Student: Which surface of the target, thiamine-phosphate synthase, does this minibinder cover?

Target sequence: MNPNTPPNRCRIVLIAPPSVQPGDVEAALAGGDVASVILPAEGTDEVSFQNFAEKVAAAAREAGVAVVVAGDTRVAGRIQADGIHVEGKKAALAEAVEHYQERMMVGVGGAKTRDDALELGEERPDYIFFGRFGYDNKPEPHSRNLSLGQWWAEMIEIPCIVMAGSDLASVEAVAATGVEFVALSSAVFGEGIDPREAVARANALLDETAPHFEG

Starting binder: MDVTFETVKARRLAKLRAKLAATTDPARAAELRERIAEIEADTDPDSPLYSLLAYILDHSELYEAGELPPGITRAVLDFYAMAIRRVFPEFRPR

A model of the two together, with the target as the first chain:
């Protein structure tokens, strides 16, 4: 891997909920190329979430990986996150773009239809996410997310992230849609999984099978 | 390679027109035609088509000069560069 040039194909985004040990995130980051880590607060109390996010951000900074916080903008500010992630409504996204986008990434998730995604895209987020935090227990990616991602990547310039399934091999199906990023969570952080080896294997699969971005 | 509003627009249109020529599904063809028309009509340099790429290009220049503002990291620039690579796969920030 060329550490000064990201690969010219679909890249990994990690989703690390607060139930994940920060040391497992550090191990995952040692496994190879990761574009960013998204940290969803998921209703965890603010003190516990901040402690988790601080440790993950330190590891990510060491590895040169962007950190995005979902669901707690105060913690995002305190840990100097690289971005925030907003779920759901156009009005909430518009407010986040106005308030934060000058100094950090603003990403969006929660679109369930093409029309939802287009409405969110009107606010010019820095990325759109097709997936749902905590909902990757099936081995395959959700077909809706693949369909939305494939259509979005074909039609819209804003980059998108599509959530893979719990089987690492599912990165292949996500990359085949032409999206810029594949999100991994339980495939890397699930019970009995070595996160470093999982990220290394996912990058090897992407290197082998993902289409390159060629014109 | 010059990454400008005009070259991004031309590249995006060429890719969509090739997809349109290859599709046989009337519903997909209609979506592609509508998107092509929207891009053809877009003369706004602040549109998402160009402004994101311009932001990345400006900050890559500052990074190379050692002048990148606090809070903007190489990791953030590399994340955004994927949007450029989808249109200009030969693009590599230094």
């Amino acid at each position: 891997m060329n550490p000064n040039t990201p690969p010219n194909r679909c890249r990994i985004v990690l989703i690390a909920p607060p139930s994940v040990q920060p040391g497992d995130v550090e191990a995952a980051l040692a496994g190879g190329d990761v574009a960013s880590v998204i940290l969803p607060a998921e209703g965890t109390d603010e003190v516990s979430f901040q402690n988790f996010a601080e440790k993950v951000a330190a590891a990510a900074r060491e590895a040169g990986v962007a950190v995005v916080v979902a669901g707690d903008t105060r913690v995002a500010g305190r840990i100097q996150a690289d971005g925030i992630h907003v779920e759901g409504k156009k009005a909430a996204l518009a407010e986040a773009v106005e308030h934060y986008q000058e100094r950090m990434m603003v990403g969006v998730g929660g679109a369930k239809t093409r029309d939802d995604a287009l409405e969110l895209g009107e606010e010019r987020p820095d990325y759109i996410f097709f997936g749902r935090f905590g909902y990757d227990n099936k081995p395959e990616p959700h077909s809706r997310n693949l369909s939305l991602g494939q259509w979005w990547a074909e039609m819209i310039e804003i980059p998108c992230i599509v959530m893979a399934g719990s089987d690492l091999a599912s990165v292949e199906a996500v990359a085949a849609t032409g999206v810029e990023f594949v999100a991994l969570s339980s495939a890397v952080f699930g019970e009995g999984i070595d996160p470093r080896e999982a990220v290394a294997r996912a990058n090897a699969l992407l290197d082998e099978t993902a289409p390159h971005f060629e014109g | 390679m010059d990454v400008t509003f005009e070259t991004v627009k031309a590249r995006r249109l060429a890719k969509l027109r090739a997809k349109l020529a290859a599709t046989t599904d009337p519903a997909r063809a209609a979506e592609l035609r509508e998107r092509i028309a929207e891009i053809e009509a877009d003369t706004d340099p602040d549109s998402p088509l160009y402004s994101l790429l311009a932001y990345i290009l400006d900050h890559s220049e500052l990074y190379e000069a050692g002048e990148l503002p606090p809070g903007i990291t190489r990791a953030v620039l590399d994340f955004y560069a994927m949007a450029i690579r989808r249109v200009f796969p030969e693009f590599r920030p230094r």

Tutor: It spans the target's helix end and loop from Glu154 to Pro159, a largely hydrophobic patch around Met105, Tyr127 and Phe181, and parts of both chain ends. Every structure and binding effect here is computed, not measured. Each trial is compared with the reference, the best design so far.

Student: The first trial swaps binder Arg12 to Glu, Arg86 to Tyr and Pro89 to Leu. The arginines form salt bridges with target Glu157 and Glu180 respectively, and the proline rests against Glu214. What happens?

Tutor: It scores far below the starting design, with no reliable placement on the target. Removing two positive charges beside acidic residues is a plausible cause, though the swaps cannot be separated.

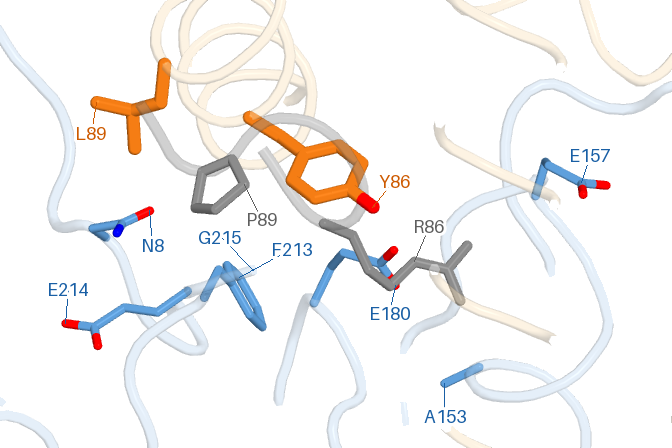
Arg86 to Tyr and Pro89 to Leu, overlaid on the reference pose near target Glu157, Glu180 and Glu214, with old side chains gray, new ones orange and target residues blue. Here and below, any dashes link polar atoms that lie close in one sampled model; the text follows the consensus of the predictions, so the two can differ.

Student: What about binder Arg35 to Thr, Pro48 to Leu and Met82 to Gln? Arg35 touches target Met155 and Glu157, Pro48 touches Arg124, and Met82 lies against Arg11, Glu180, Phe181 and Phe213.

Tutor: This is a better predicted binder and becomes the reference. Thr35 keeps only Met155, but Leu48 reaches target Leu118, Gly121 and Ile156. Gln82 retains methionine's neighbours and adds a hydrogen bond to the Arg9 backbone. The hydrophobic packing, the new bond or both may help.

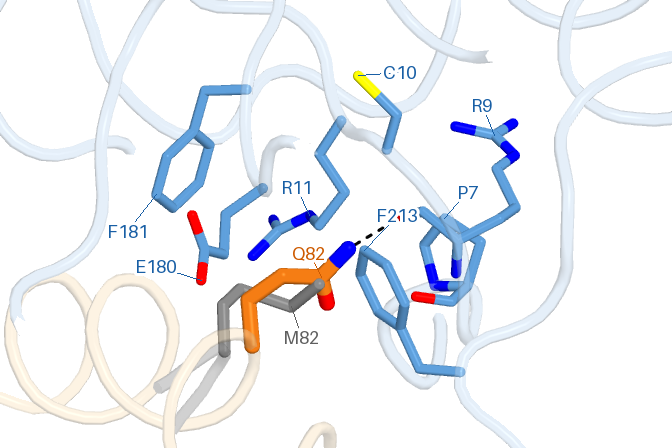
Met82 to Gln among target Arg9, Arg11, Glu180, Phe181 and Phe213.

Student: Take binder Arg12 to Val alone. The arginine pairs with target Glu157 and hydrogen-bonds to the Met155 backbone.

Tutor: The variant is predicted to bind far more weakly, and its pose is uncertain. Valine's short, nonpolar side chain can make neither interaction, which suggests that this position anchors the binder.

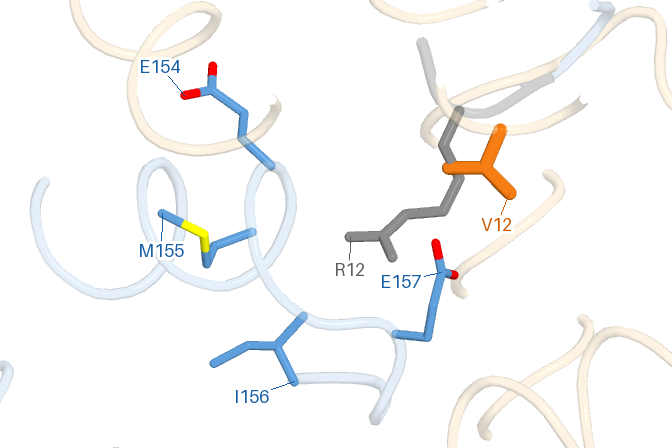
Arg12 to Val, overlaid on the reference pose beside target Met155 and Glu157.

Student: How do binder Leu32 to Ile, Asp78 to Gln and Val87 to Tyr fare? Asp78 contacts target Pro6 and Arg11, while Leu32 and Val87 only graze Glu154 and Glu157 respectively.

Tutor: Together they score far below the reference and yield no trustworthy complex. Tyrosine might crowd the interface, but the contacts identify no culprit.

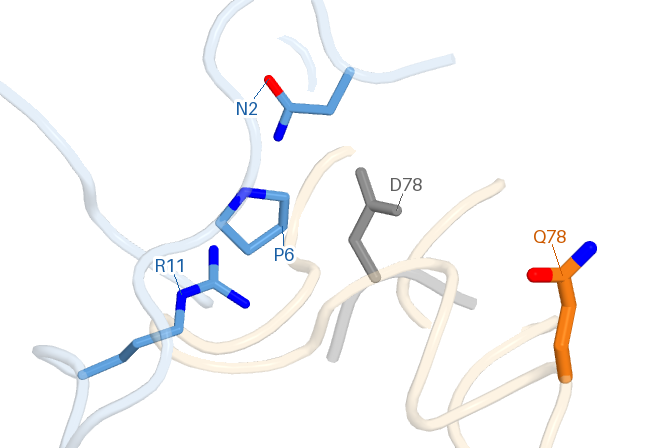
Asp78 to Gln, overlaid on the reference pose near target Pro6 and Arg11.

Student: And binder Leu49 to Arg, in a loop where leucine leans on target Met155?

Tutor: Tighter binding is predicted, so the reference takes on Arg49. It touches the same methionine and gains no partner, so the contacts leave the improvement unexplained. A positive charge may simply suit this acidic region.

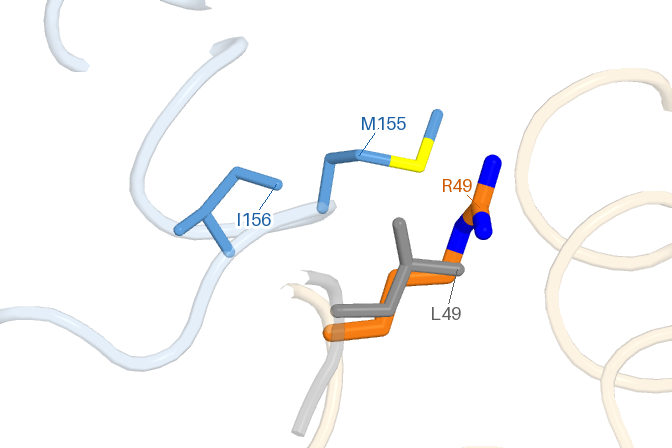
Leu49 to Arg beside target Met155 and Ile156.

Student: Consider binder Arg12 to Lys, Thr35 to Arg, Leu52 to Phe and His59 to Val. Arg12 contacts target Glu154 and Glu157, Thr35 touches Met155, Leu52 touches Glu157, and His59 has no steady partner.

Tutor: This scores above the reference, and all four swaps carry forward. Lys12 preserves the Glu157 salt bridge and hydrogen-bonds to the Met155 backbone. The restored Arg35 pairs with Glu154 and lies against Trp151 and Met155, despite the like charge of target Arg114 nearby. Phe52 extends across Glu157, Ile158 and Pro159, while Val59 stays out of contact. Charge pairing and broader packing could both contribute.

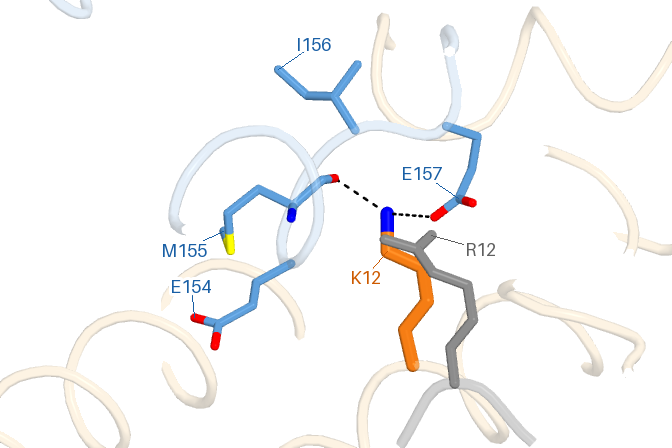
Arg12 to Lys beside target Glu154, Met155 and Glu157.

Student: What follows from binder Phe52 to Ser, Ser60 to Tyr, Gln82 to Arg and Arg85 to Lys? Phe52 covers target Glu157 to Pro159, Ser60 has no lasting contact, Gln82 bonds to the Arg9 backbone, and Arg85 touches Asn8 and Phe213.

Tutor: They make a poorer predicted binder. Ser52 contacts only Ile158, and Arg82 leaves Arg11, Glu180 and Phe181 for Asn8 and Phe213. Neither Tyr60 nor Lys85 finds a steady partner. Lost packing at 52 and 82 is a reasonable suspect.

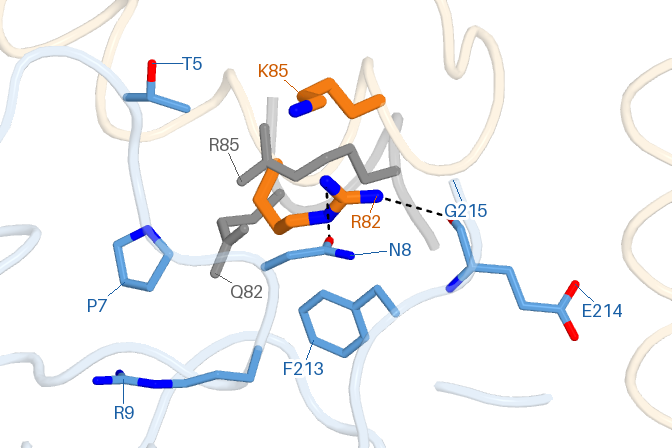
Gln82 to Arg and Arg85 to Lys near target Asn8, Arg9 and Phe213.

Student: Then there are binder Lys12 to Leu, Leu16 to Val, Arg74 to Tyr and Arg94 to Ala. Lys12 holds target Met155 and Glu157, Leu16 rests on Glu154, Arg74 brushes Asn4, and Arg94 has no regular partner.

Tutor: Predicted binding is weaker. Val16 scarcely reaches Glu154, and the other three new residues make no stable contact. Losing the salt bridge at 12 probably matters, as it seemed to with valine, although a pose survives here.

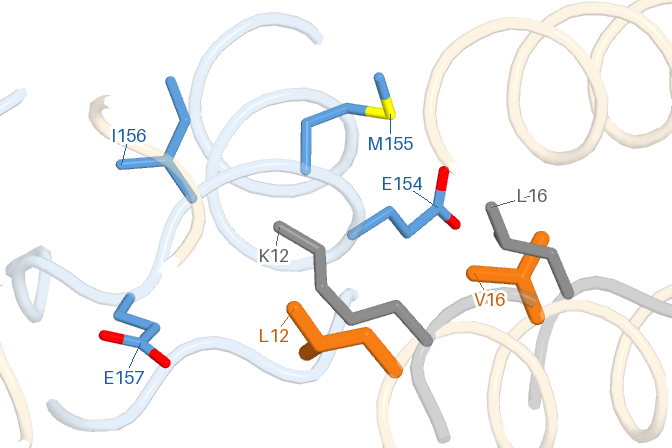
Lys12 to Leu and Leu16 to Val facing target Glu154, Met155 and Glu157.

Student: How about binder Lys12 to Tyr, Leu16 to Phe, Arg28 to Glu and Pro89 to Met? Lys12 pairs with target Glu157, Leu16 touches Glu154, Arg28 engages Gln150 and Glu154, and Pro89 meets Glu214.

Tutor: The result is a far poorer predicted binder, without a dependable pose. Two salt-bridging side chains are gone, and Glu28 would put a negative charge near Glu154, which could account for it.

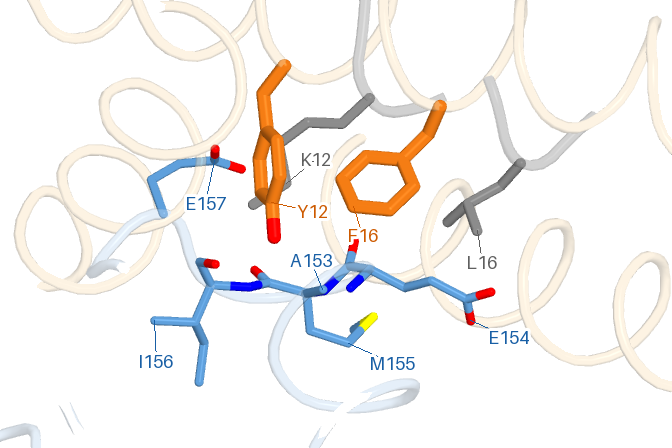
Lys12 to Tyr and Leu16 to Phe, overlaid on the reference pose near target Glu154 and Glu157.

Student: Binder Ala83 sits against target Pro159. What does Ala83 to Ile do?

Tutor: It scores about level with the reference, which stays. Isoleucine also reaches Glu180 and Phe181, but binder Tyr80 loses its hydrogen bond to target Asp126. Gains and losses may cancel.

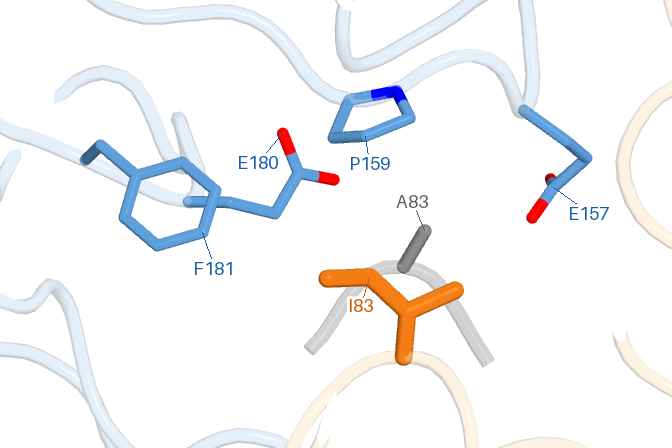
Ala83 to Ile beside target Pro159, Glu180 and Phe181.

Student: Suppose we swap binder Glu31 to Trp, Ile39 to Pro, Phe79 to Glu and Ala83 to Pro. Glu31 skims target Arg114 and Gln150, Ile39 touches Met155, and Ala83 touches Pro159. Phe79 nestles among Met105, Tyr127, Pro159 and Phe181.

Tutor: That is predicted to bind far more weakly, and no convincing complex emerges. Glu79 would bring a charge into a hydrophobic patch, and each proline could disrupt a binder helix. Any of these might suffice.

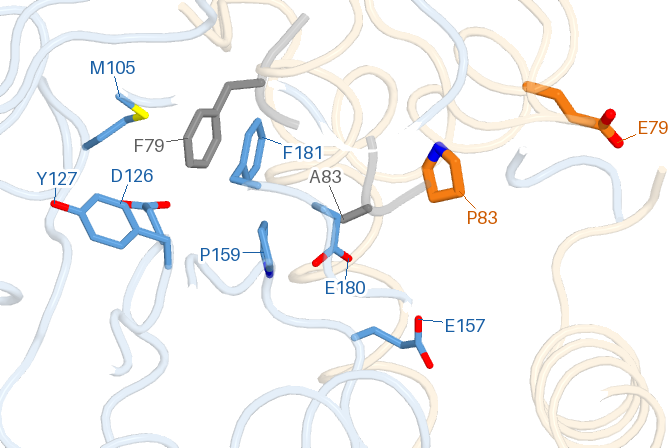
Phe79 to Glu and Ala83 to Pro, overlaid on the reference pose near target Met105, Tyr127, Pro159 and Phe181.

Student: What if binder Phe79 to Glu comes with Lys12 to Arg, Ala75 to Gly and Arg94 to Leu? Phe79 and Lys12 have the partners just described, Ala75 lies on target Val65 and Ala66, and Arg94 is free.

Tutor: It scores far below the reference, again with no reliable placement. Arginine served at 12 in earlier references, so suspicion falls on Glu79, common to both trials. Glycine could also loosen the helix and give up packing.

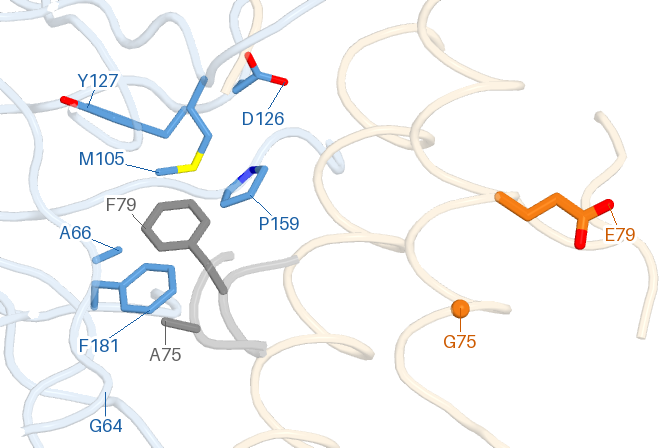
Phe79 to Glu and Ala75 to Gly, overlaid on the reference pose near target Ala66, Met105, Tyr127 and Phe181.

Student: And binder Arg92 to Gln, where the arginine lightly touches target Asn8 and Glu214?

Tutor: Predicted binding is essentially unchanged, and Arg92 stays. Glutamine makes no steady contact, so those glancing contacts probably add little.

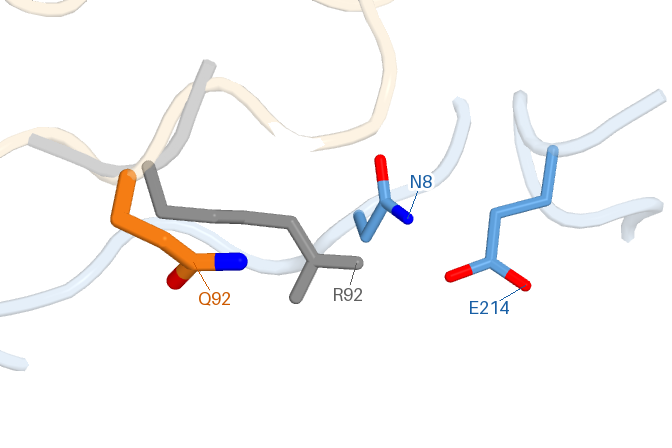
Arg92 to Gln near target Asn8 and Glu214.

Student: What does binder Arg85 to Lys do by itself? The arginine hydrogen-bonds to target Asn8 and leans on Phe213.

Tutor: It scores about the same, so the reference stands. Lysine bonds to the Pro6 backbone instead, perhaps an even trade. This suggests that the decline when it accompanied Ser52, Tyr60 and Arg82 came mainly from among those swaps.

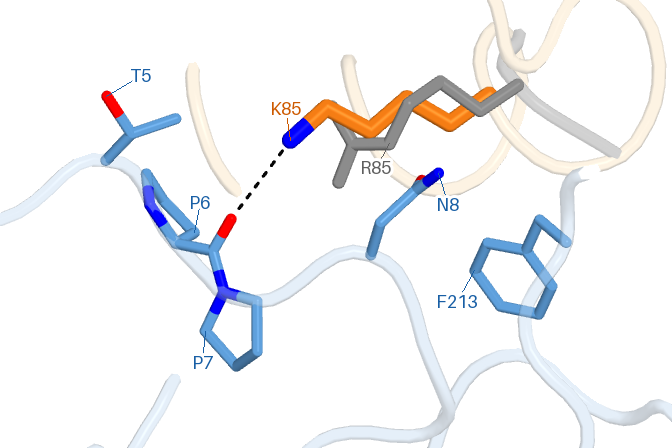
Arg85 to Lys near target Pro6, Asn8 and Phe213.

Student: And binder Leu16 to Phe alone, where leucine rests against target Glu154?

Tutor: It is a poorer predicted binder. Phe16 still touches Glu154, but binder Arg28 loses its bond to Gln150, Arg35 leaves Trp151, and Ile39 leaves Met155. The bulkier ring may displace the neighbouring helix.

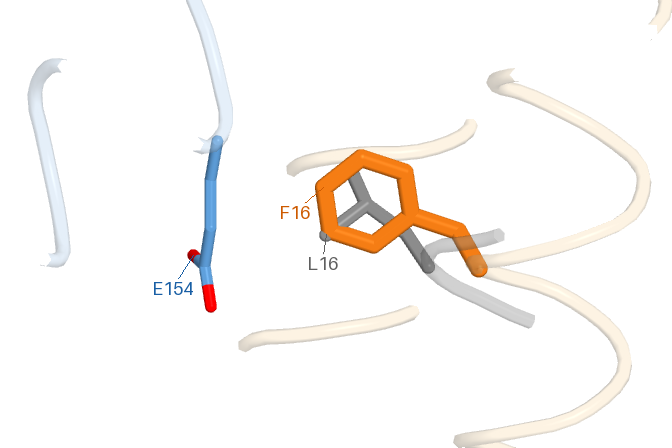
Leu16 to Phe beside target Glu154.

Student: Which design comes out best overall?

Tutor: The reference from the sixth trial, which scores far above the start and has a confidently predicted interface. It carries Lys12, Leu48, Arg49, Phe52, Val59 and Gln82, with position 35 back at arginine.

Final binder: MDVTFETVKARKLAKLRAKLAATTDPARAAELRERIAEIEADTDPDSLRYSFLAYILDVSELYEAGELPPGITRAVLDFYAQAIRRVFPEFRPR

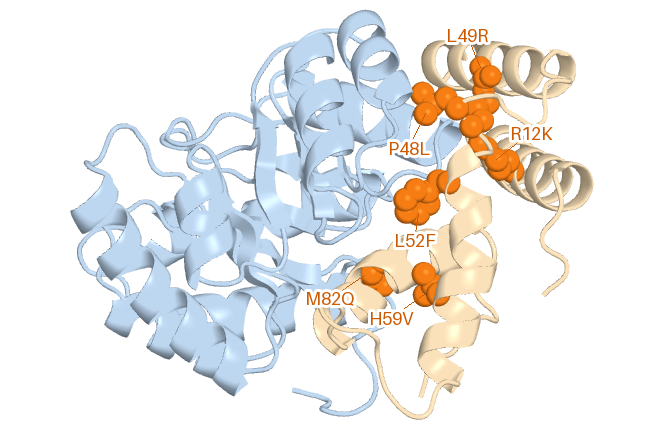
The whole final complex, with the target pale blue, the binder pale orange and side chains that differ from the start as orange spheres.

Student: So what does this target want from a binder?

Tutor: The predictions favor positive side chains around its acidic residues: Lys or Arg at binder position 12 for Glu157, Arg28 and Arg35 for Glu154, and Arg86 for Glu157 and Glu180. They also favor Arg49 over leucine beside Met155.

For packing, they favor binder Phe79 on the Met105, Tyr127 and Phe181 patch, Leu48 against Leu118 and Ile156, and Phe52 along Ile158 and Pro159, with Gln82 bonding to the Arg9 backbone. Of all these positions, only 12 and 49 are tested singly, so the rest are less certain. Binder positions 83, 85 and 92 tolerate some change.

The predictions argue against removing the positive charge at 12 or putting phenylalanine at 16 and, more tentatively, against an acid at 28 or 79 and prolines within the contacting helices.